# Designing an antibody Fv against a YafO family toxin

The target is a YafO family toxin from a type II toxin-antitoxin system of an unclassified Pseudomonas. Its site combines an arginine-rich helix and loop, strands bearing lysine and histidines, and a loop where acidic residues adjoin a phenylalanine.

Target sequence: MQVDVHPDLESALGSDKATFVTRFCDWKKGDEFGSYFFGKNGGYRTPTLDFPQSQLMHVHLVPLHDVKQLGIWNRLSDRRSRKTSNRVLIYAERSSTQYLLIDILEEADDPHTIANMTTQEDKDMMYAYAAIANCYIESGDILIID

Starting Fv: VH: EVQLVQSGPELKKPGASVKVSCKASGYTSNNPIMNWVRQAPGQGLEWMGWIDLLEGDFTYADDFKGRFVFSLDTSVSTAYLQISSLKAEDTAVYYCERLDDIDNWGQGTLVTVSS VL: DIQVTQSPSSLSASVGDRVTITCITSTDVSKNLNWYQQKPGKVPKLLISGASDLEPGVPSRFSGSGSGTDFTLTISSLQPEDVATYYCLQGYNGLDTFGQGTKVEIK

Co-folded model of the target and the binder:
Amino acid sequence: MQVDVHPDLESALGSDKATFVTRFCDWKKGDEFGSYFFGKNGGYRTPTLDFPQSQLMHVHLVPLHDVKQLGIWNRLSDRRSRKTSNRVLIYAERSSTQYLLIDILEEADDPHTIANMTTQEDKDMMYAYAAIANCYIESGDILIID
Amino acid sequence: EVQLVQSGPELKKPGASVKVSCKASGYTSNNPIMNWVRQAPGQGLEWMGWIDLLEGDFTYADDFKGRFVFSLDTSVSTAYLQISSLKAEDTAVYYCERLDDIDNWGQGTLVTVSS
Amino acid sequence: DIQVTQSPSSLSASVGDRVTITCITSTDVSKNLNWYQQKPGKVPKLLISGASDLEPGVPSRFSGSGSGTDFTLTISSLQPEDVATYYCLQGYNGLDTFGQGTKVEIK
């Protein structure tokens, strides 16, 4: 399994990158509900990608700072139920064995509001993720946006 | 405090449509997953699927793919179940349910389909 | 689809009896099995989550056990207010399935 990390996300993860990638690989190889670190997973309906069989993907991450949300996450994890949070990994799937981790939107970023694309700033961010995903799916190259 | 308040009973003829509402008062973003559950008279519970009240995505159970549509109006914190081309076997109580700190059930909506 | 077979379909017991209800799933669902109680004319109520975790306010005479494919709900000493239909729900991979239900009555 090949998991690439966008340079901007790599910089944000720092020394945590290797652990995060290992956890992502374990999650993708294993039972979807068996991971403590990853929850609800899906593709965004908007923005659409250039490839009709592909979507810009996201997965909810264990909360780091919201104590109430962490409590509910732990309860749902114990039940092996679908876990939700306001912390999100945005990623692209080129194949079942090849992924690009694009960005993590933290609790303070309000990722579900960004994904609604109601402001021009939110639209610009989501279209940038779509451009990165399209490039990676097409060629395996990692697009850098200034 | 979170309460799930459903719309009142419906009497419909075969071939009509119905839209059941479930309003979440005191809703937060802690666990936005809402389930829909059906119970035909004298029968057991059937899980119909779920909708995410924040992101609006959903999943239907296999038996409910087709005539059953989940939707959401965030401006009034309300989820909807729409059933088209109603059949007599759609006669049931329809519940909305959300698992948060506690298990929350709507009071149920009886839909009766009779000629 | 994961099939869930609940047994018995009904039972009748005396106050104070130990009651056991079983659910068997067609594939391994780990501990992803909940138990619900529905009294006549009432909405369902979650009793046990994660196979064995008792929900707040549920009397301690209720207990759950099991993992994988075989699950049990036990009422250690049946009370008159326990007359209800009991359902198990498996939630593995987020595609839930209820058991058919077990109607519990007092003799």

Binder residues are marked HC (heavy chain) or LC (light chain) and numbered sequentially along each chain; unmarked residues belong to the target. All structures and binding changes here are computed, not measured. Each variant is built on the incumbent, the best design so far.

## 1. HC Met34Thr, LC Lys31Asn and LC Glu55Lys

LC Glu55 forms salt bridges with Arg75 and Arg79, while HC Met34 and LC Lys31 make no lasting target contact. Do these replacements tighten or loosen binding?

They tighten it, by prediction, and this variant becomes the incumbent. HC Thr34 and LC Lys55 have no settled partner, and LC Asn31 grazes Asp78 and Arg79. Elsewhere, hydrogen bonds appear from HC Ser29 to Asn86 and from LC Asn32 to Ser81. With salt bridges and CDR-H3 contacts lost, the contacts do not readily explain the gain.

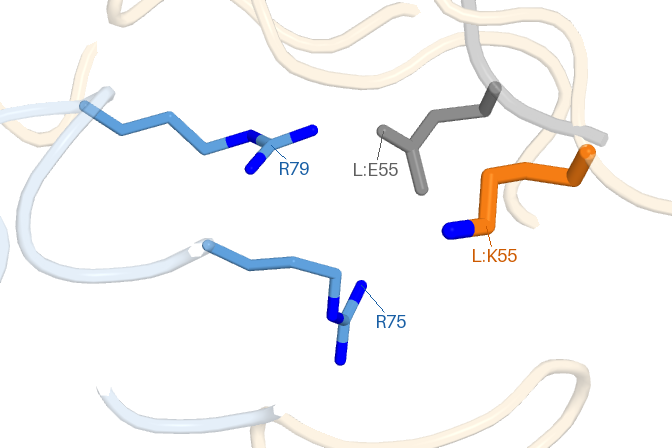
LC Glu55Lys beside Arg75 and Arg79, with the old side chain gray, the new one orange and target residues blue. Only one of the repeated predictions is pictured each time, with dashes for its possible hydrogen bonds; the discussion ignores those that don't recur across predictions.

## 2. HC Ile33Tyr

HC Ile33, in CDR-H1, rests against Lys40 and Thr84. Will the target be held less tightly with tyrosine there?

Yes, far less tightly in the model. No reliable binding pose emerges, perhaps because the ring is too large for a space that suits isoleucine.

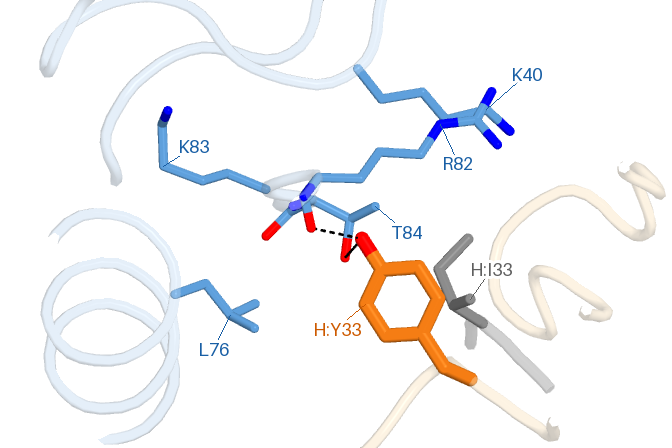
HC Ile33Tyr with Lys40, Arg82 and Thr84.

## 3. HC Ser29Ala, HC Glu55Tyr and LC Asn93Tyr

HC Ser29 hydrogen-bonds to Asn86, and LC Asn93 contacts Phe33 and Arg80. HC Glu55, in CDR-H2, pairs with Lys40 and hydrogen-bonds to His58, His60 and His112. How should this variant compare with the incumbent?

Predicted binding is greatly impaired, and the complex cannot be placed with confidence. Losing the glutamate's polar network is a plausible cause, though the replacements are not separated.

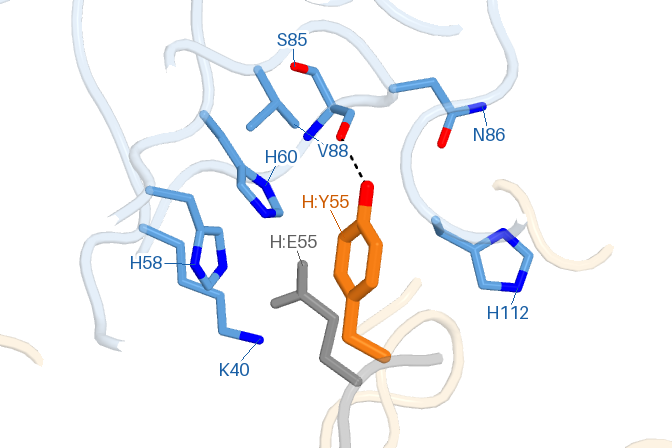
HC Glu55Tyr with Lys40, His58, His60 and His112.

## 4. HC Gly56Glu and LC Gly94Ala

The backbone of HC Gly56 hydrogen-bonds to Arg45, while LC Gly94, in CDR-L3, brushes Phe33, Arg80 and Arg82. Does adding side chains give the target a stronger partner?

No, a much weaker one is predicted. HC Glu56 hardly reaches Arg45, LC Ala94 presses on Arg82, and Lys40 trades packing with HC Trp50 for HC Asp57. Either loop may depend on glycine's small size or flexibility.

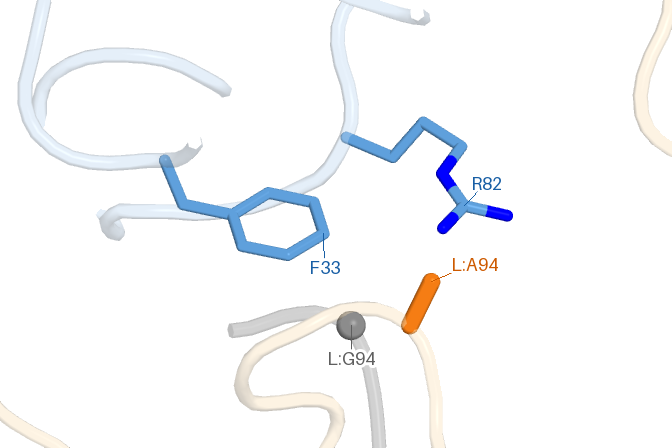
LC Gly94Ala with Phe33 and Arg82.

## 5. HC Asp52Tyr, HC Leu54Thr and LC Asn32Trp

HC Asp52 forms a salt bridge with Lys40, HC Leu54 lies against His112, and LC Asn32 hydrogen-bonds to Ser81 and the Arg79 backbone. What is the expected outcome?

Modelled binding is sharply diminished, with no trustworthy pose. Large aromatics displace short polar side chains, so both crowding and lost polar bonds could contribute.

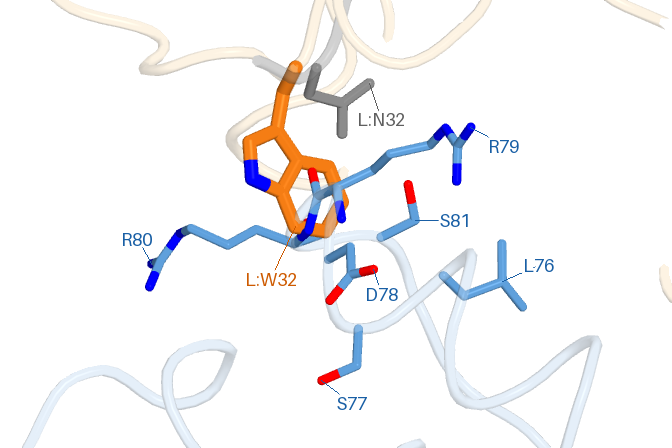
LC Asn32Trp, laid onto the earlier design's pose, with Arg79, Arg80 and Ser81.

## 6. LC Ser30Tyr and LC Asn93Arg

LC Ser30, in CDR-L1, has no steady partner. LC Asn93, in CDR-L3, touches Phe33 and hydrogen-bonds to Arg80. Should this variant keep, gain or lose binding?

It is predicted to gain, and both replacements carry forward. LC Tyr30 lies against Arg80. LC Arg93 retains the contacts with Phe33 and the Arg80 backbone, adding salt bridges to Asp31 and Glu32 and a backbone hydrogen bond to Arg82. A long, positive side chain seems well matched to this acidic patch, although the tyrosine may share the credit.

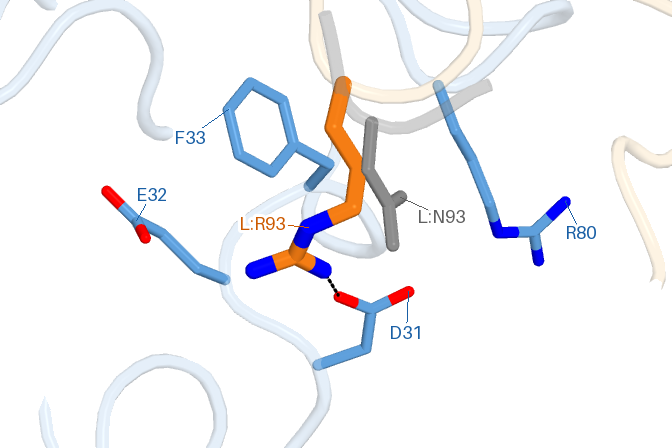
LC Asn93Arg with Asp31, Glu32, Phe33 and Arg80.

## 7. HC Asn30Asp and LC Gly94Ser

HC Asn30 sits against Gln69, and LC Gly94 skims Ser81 and Arg82. Is binding tightened or loosened?

It is greatly loosened in the model. HC Asp30 touches Ile72 but lies near the similarly charged Asp66, while LC Ser94 hydrogen-bonds to the Arg82 backbone. Some heavy-chain packing against Lys40 and Thr84 disappears. Charge repulsion, the loss of glycine or both may be responsible.

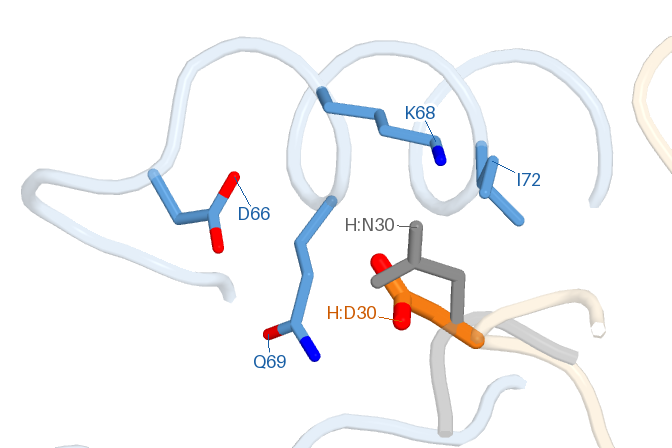
HC Asn30Asp with Asp66, Lys68, Gln69 and Ile72.

## 8. HC Asn30His, HC Ile33Gln and LC Arg93Phe

HC Asn30 touches Gln69, HC Ile33 meets Lys40 and Thr84, and LC Arg93 pairs with Asp31 and Glu32. Will the target be bound less tightly?

Yes, much less tightly, by prediction. HC His30 hydrogen-bonds to Asp66 and Thr84, and HC Gln33 to Arg82, but LC Phe93 keeps only the contact with Phe33. The new bonds apparently cannot repay the lost salt bridges and reduced packing around Lys40.

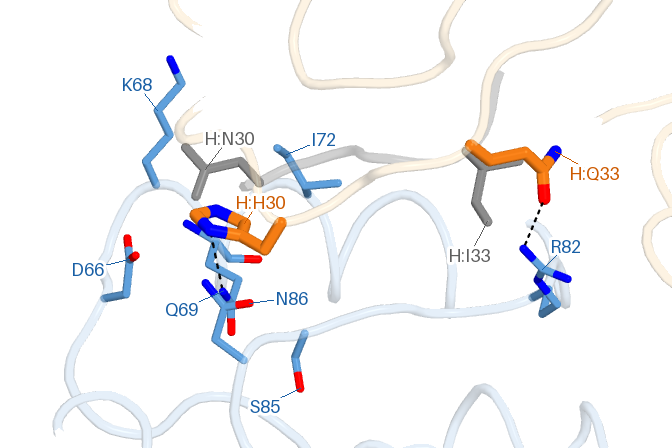
HC Asn30His and HC Ile33Gln with Asp66, Gln69 and Arg82.

## 9. HC Asp57Gln

HC Asp57, in CDR-H2, forms a salt bridge with Lys40. How does a neutral amide compare with the incumbent's acid?

Expected binding is severely impaired, and no dependable pose is found. This lone replacement suggests that the aspartate's charge or short reach matters, even with other acids beside Lys40.

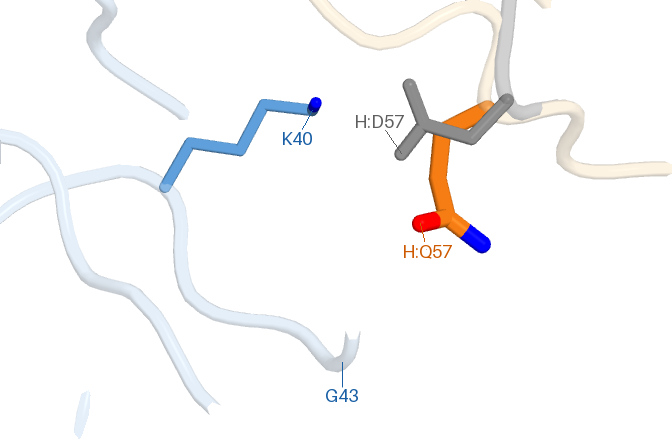
HC Asp57Gln, laid onto the earlier design's pose, with Lys40 and Gly43.

## 10. HC Ile33Asp, HC Trp50Glu and LC Asn32Trp

HC Ile33 and HC Trp50 both flank Lys40, also touching Thr84 and Arg82 respectively. LC Asn32 hydrogen-bonds to the Arg79 backbone. Is this variant a stronger partner?

No, it is computed to be far weaker, and its placement is uncertain. Even near positive residues, acids may be poor substitutes for hydrophobic packing, and LC Trp32 could also crowd the target's loop.

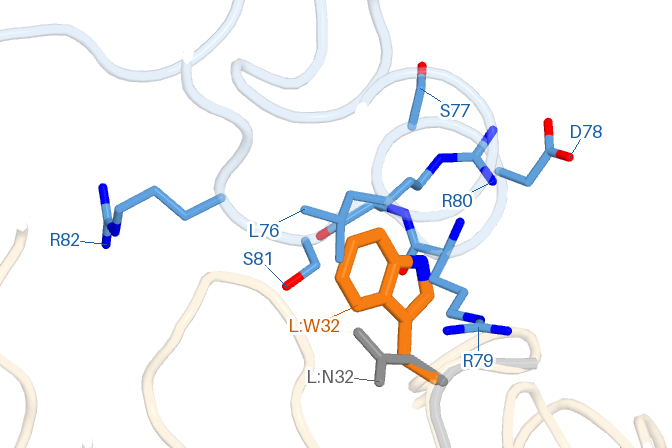
LC Asn32Trp, laid onto the earlier design's pose, with Asp78, Arg79, Arg80 and Ser81.

## 11. HC Pro32Gly, LC Tyr30Pro and LC Gly91Glu

HC Pro32 rests on Thr84 and LC Tyr30 on Arg80, while LC Gly91 just reaches Ser81. What outcome should we expect?

Predicted binding falls steeply. LC Glu91 hydrogen-bonds to Ser81, but HC Gly32 lets go of Thr84, LC Pro30 scarcely meets Arg80, and HC Asp101 loses its salt bridge to Arg79. These losses probably outweigh the additions.

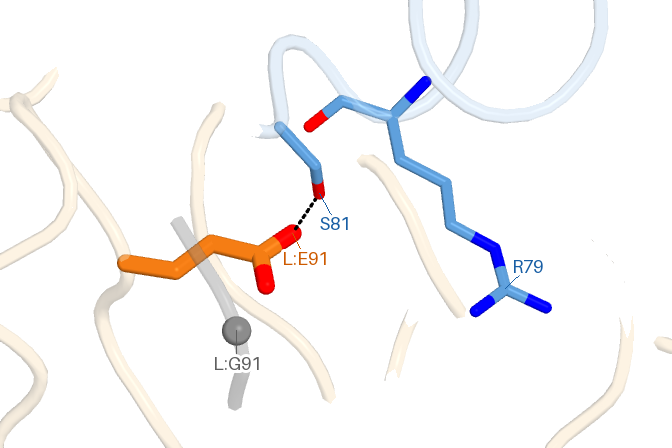
LC Gly91Glu with Arg79 and Ser81.

## 12. HC Asp101Tyr and LC Gly91Tyr

HC Asp101, in CDR-H3, forms salt bridges with Arg75 and Arg79, and LC Gly91 lightly touches Ser81. Do tyrosines here keep, gain or lose binding?

They are expected to lose a great deal, and no convincing pose results. Removing the charge that faces the arginines could explain this, as could forcing a ring into a glycine's space.

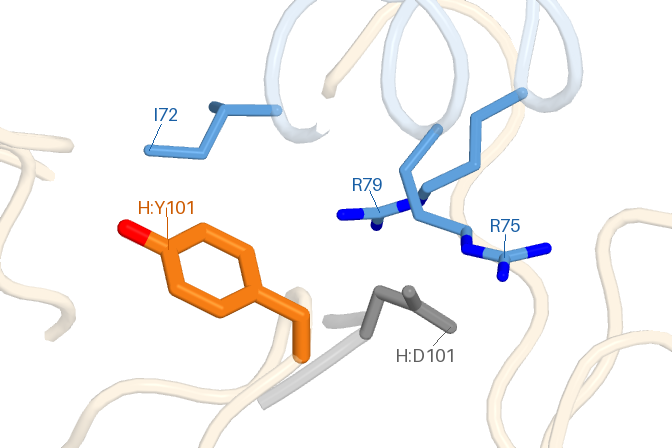
HC Asp101Tyr with Ile72, Arg75 and Arg79.

## 13. HC Ile33Gln

HC Ile33 packs against Lys40 and Thr84. With glutamine as the only replacement, is binding tightened or loosened?

Modelled binding is greatly loosened. HC Gln33 again hydrogen-bonds to Arg82, while HC Trp50 and HC Asp52 stop packing against Lys40. Together with the tyrosine result, this suggests that the position needs a compact hydrophobic side chain.

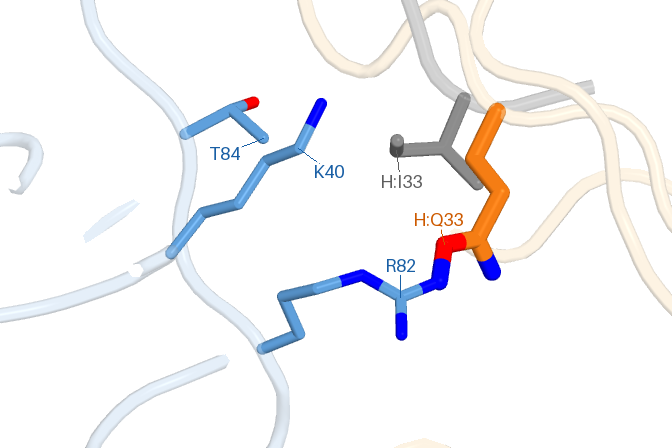
HC Ile33Gln with Lys40, Arg82 and Thr84.

## 14. HC Asp52Gln, HC Asp101Glu and LC Asn31Ser

HC Asp52 pairs with Lys40 and HC Asp101 with Arg75 and Arg79, while LC Asn31 grazes Asp78 and Arg79. Will the target be held less tightly?

Yes, far less tightly by prediction, with no reliable pose to inspect. Neutralizing a partner of Lys40 is one suspect, but lengthening the CDR-H3 acid may also upset its salt bridges.

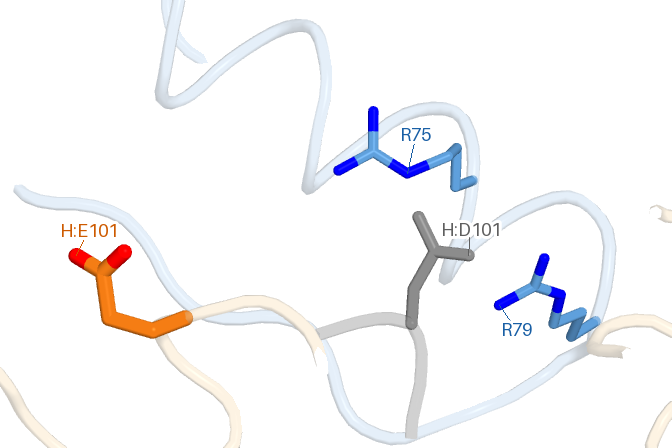
HC Asp101Glu, laid onto the earlier design's pose, with Arg75 and Arg79.

## 15. HC Asn31Tyr

HC Asn31, in CDR-H1, makes only glancing contact with Ile72. How does tyrosine fare relative to the incumbent?

Predicted binding improves, and this variant takes over. HC Tyr31 packs against Ile72 and Leu76 and hydrogen-bonds to the Arg82 backbone. Its ring probably covers a hydrophobic face of the helix that asparagine leaves exposed, while its hydroxyl suits a polar partner.

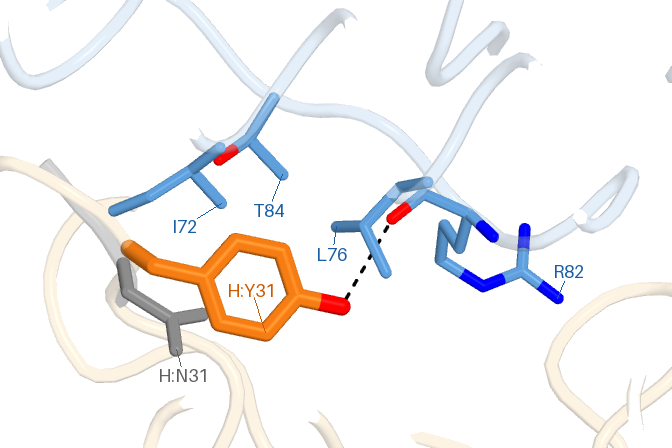
HC Asn31Tyr with Ile72, Leu76, Arg82 and Thr84.

## 16. HC Glu55His

HC Glu55 pairs with Lys40, hydrogen-bonds to His58 and His60, and leans on His112. Does histidine give the target a stronger partner?

No, a far weaker one is predicted, and the pose is unresolved. Like tyrosine earlier, histidine lacks the carboxylate that seems to suit both the lysine and the surrounding histidines.

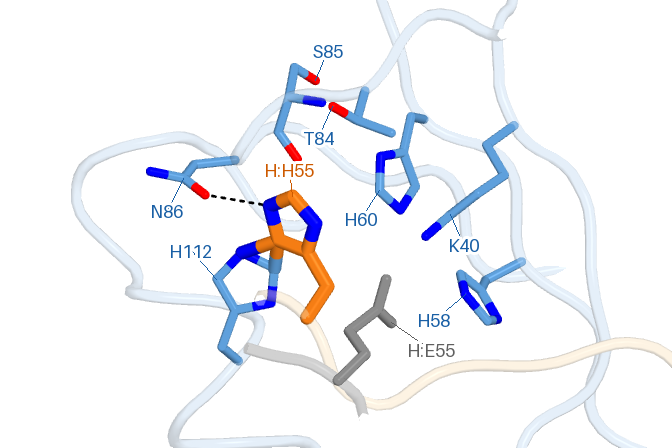
HC Glu55His with Lys40, His58, His60 and His112.

## 17. LC Gly94Ala and LC Leu95Ile

LC Gly94 brushes Ser81 and Arg82, and LC Leu95 only just meets Arg82. Should this variant keep, gain or lose binding?

It is expected to lose binding. LC Ala94 presses against Arg82, and LC Ile95 has no lasting contact. The salt bridges from HC Asp101 to Arg79 and from LC Arg93 to Glu32 disappear. Even a methyl group may shift the fit here, though LC Gly94 is never replaced alone.

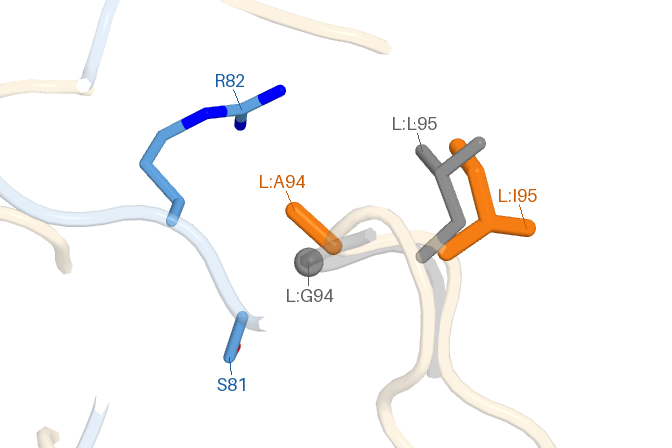
LC Gly94Ala and LC Leu95Ile with Ser81 and Arg82.

## What this target wants from a binder

The best design is variant 15, predicted to bind far better than the start. It carries HC Asn31Tyr, HC Met34Thr, LC Ser30Tyr, LC Lys31Asn, LC Glu55Lys and LC Asn93Arg.

Final Fv: VH: EVQLVQSGPELKKPGASVKVSCKASGYTSNYPITNWVRQAPGQGLEWMGWIDLLEGDFTYADDFKGRFVFSLDTSVSTAYLQISSLKAEDTAVYYCERLDDIDNWGQGTLVTVSS VL: DIQVTQSPSSLSASVGDRVTITCITSTDVYNNLNWYQQKPGKVPKLLISGASDLKPGVPSRFSGSGSGTDFTLTISSLQPEDVATYYCLQGYRGLDTFGQGTKVEIK

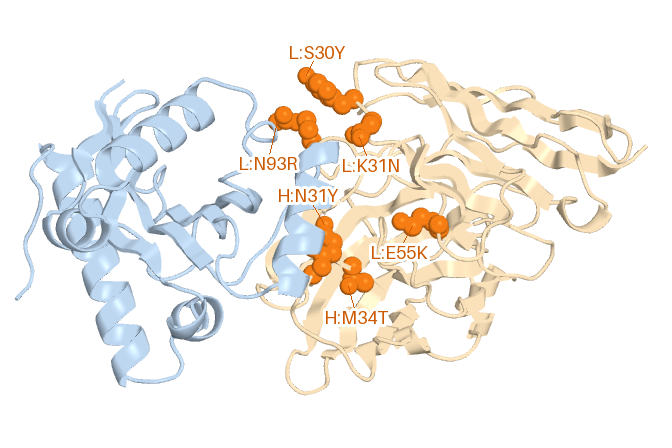
The whole final complex, with the target pale blue, the binder pale orange and side chains that differ from the start as orange spheres.

The predictions favor acids facing the target's basic residues: HC Asp52, HC Glu55 and HC Asp57 around Lys40, and HC Asp101 beside Arg75 and Arg79. They also favor hydrophobic packing, with compact HC Ile33 on Thr84, HC Trp50 against Lys40 and Arg82, and aromatic HC Tyr31 over Ile72 and Leu76. Single replacements give the clearest support for HC Tyr31, HC Ile33, HC Glu55 and HC Asp57.

On the light chain, where the evidence comes from combined replacements, they favor positive LC Arg93 at Asp31 and Glu32, aromatic LC Tyr30 on Arg80, and small residues at LC Asn32, LC Gly91 and LC Gly94.

They disfavor neutralizing the CDR-H2 acids and making HC Ile33 bulky or polar. Less certainly, they disfavor enlarging the interface glycines or placing an acid near Asp66. A new hydrogen bond seems poor compensation when it costs established packing or salt bridges.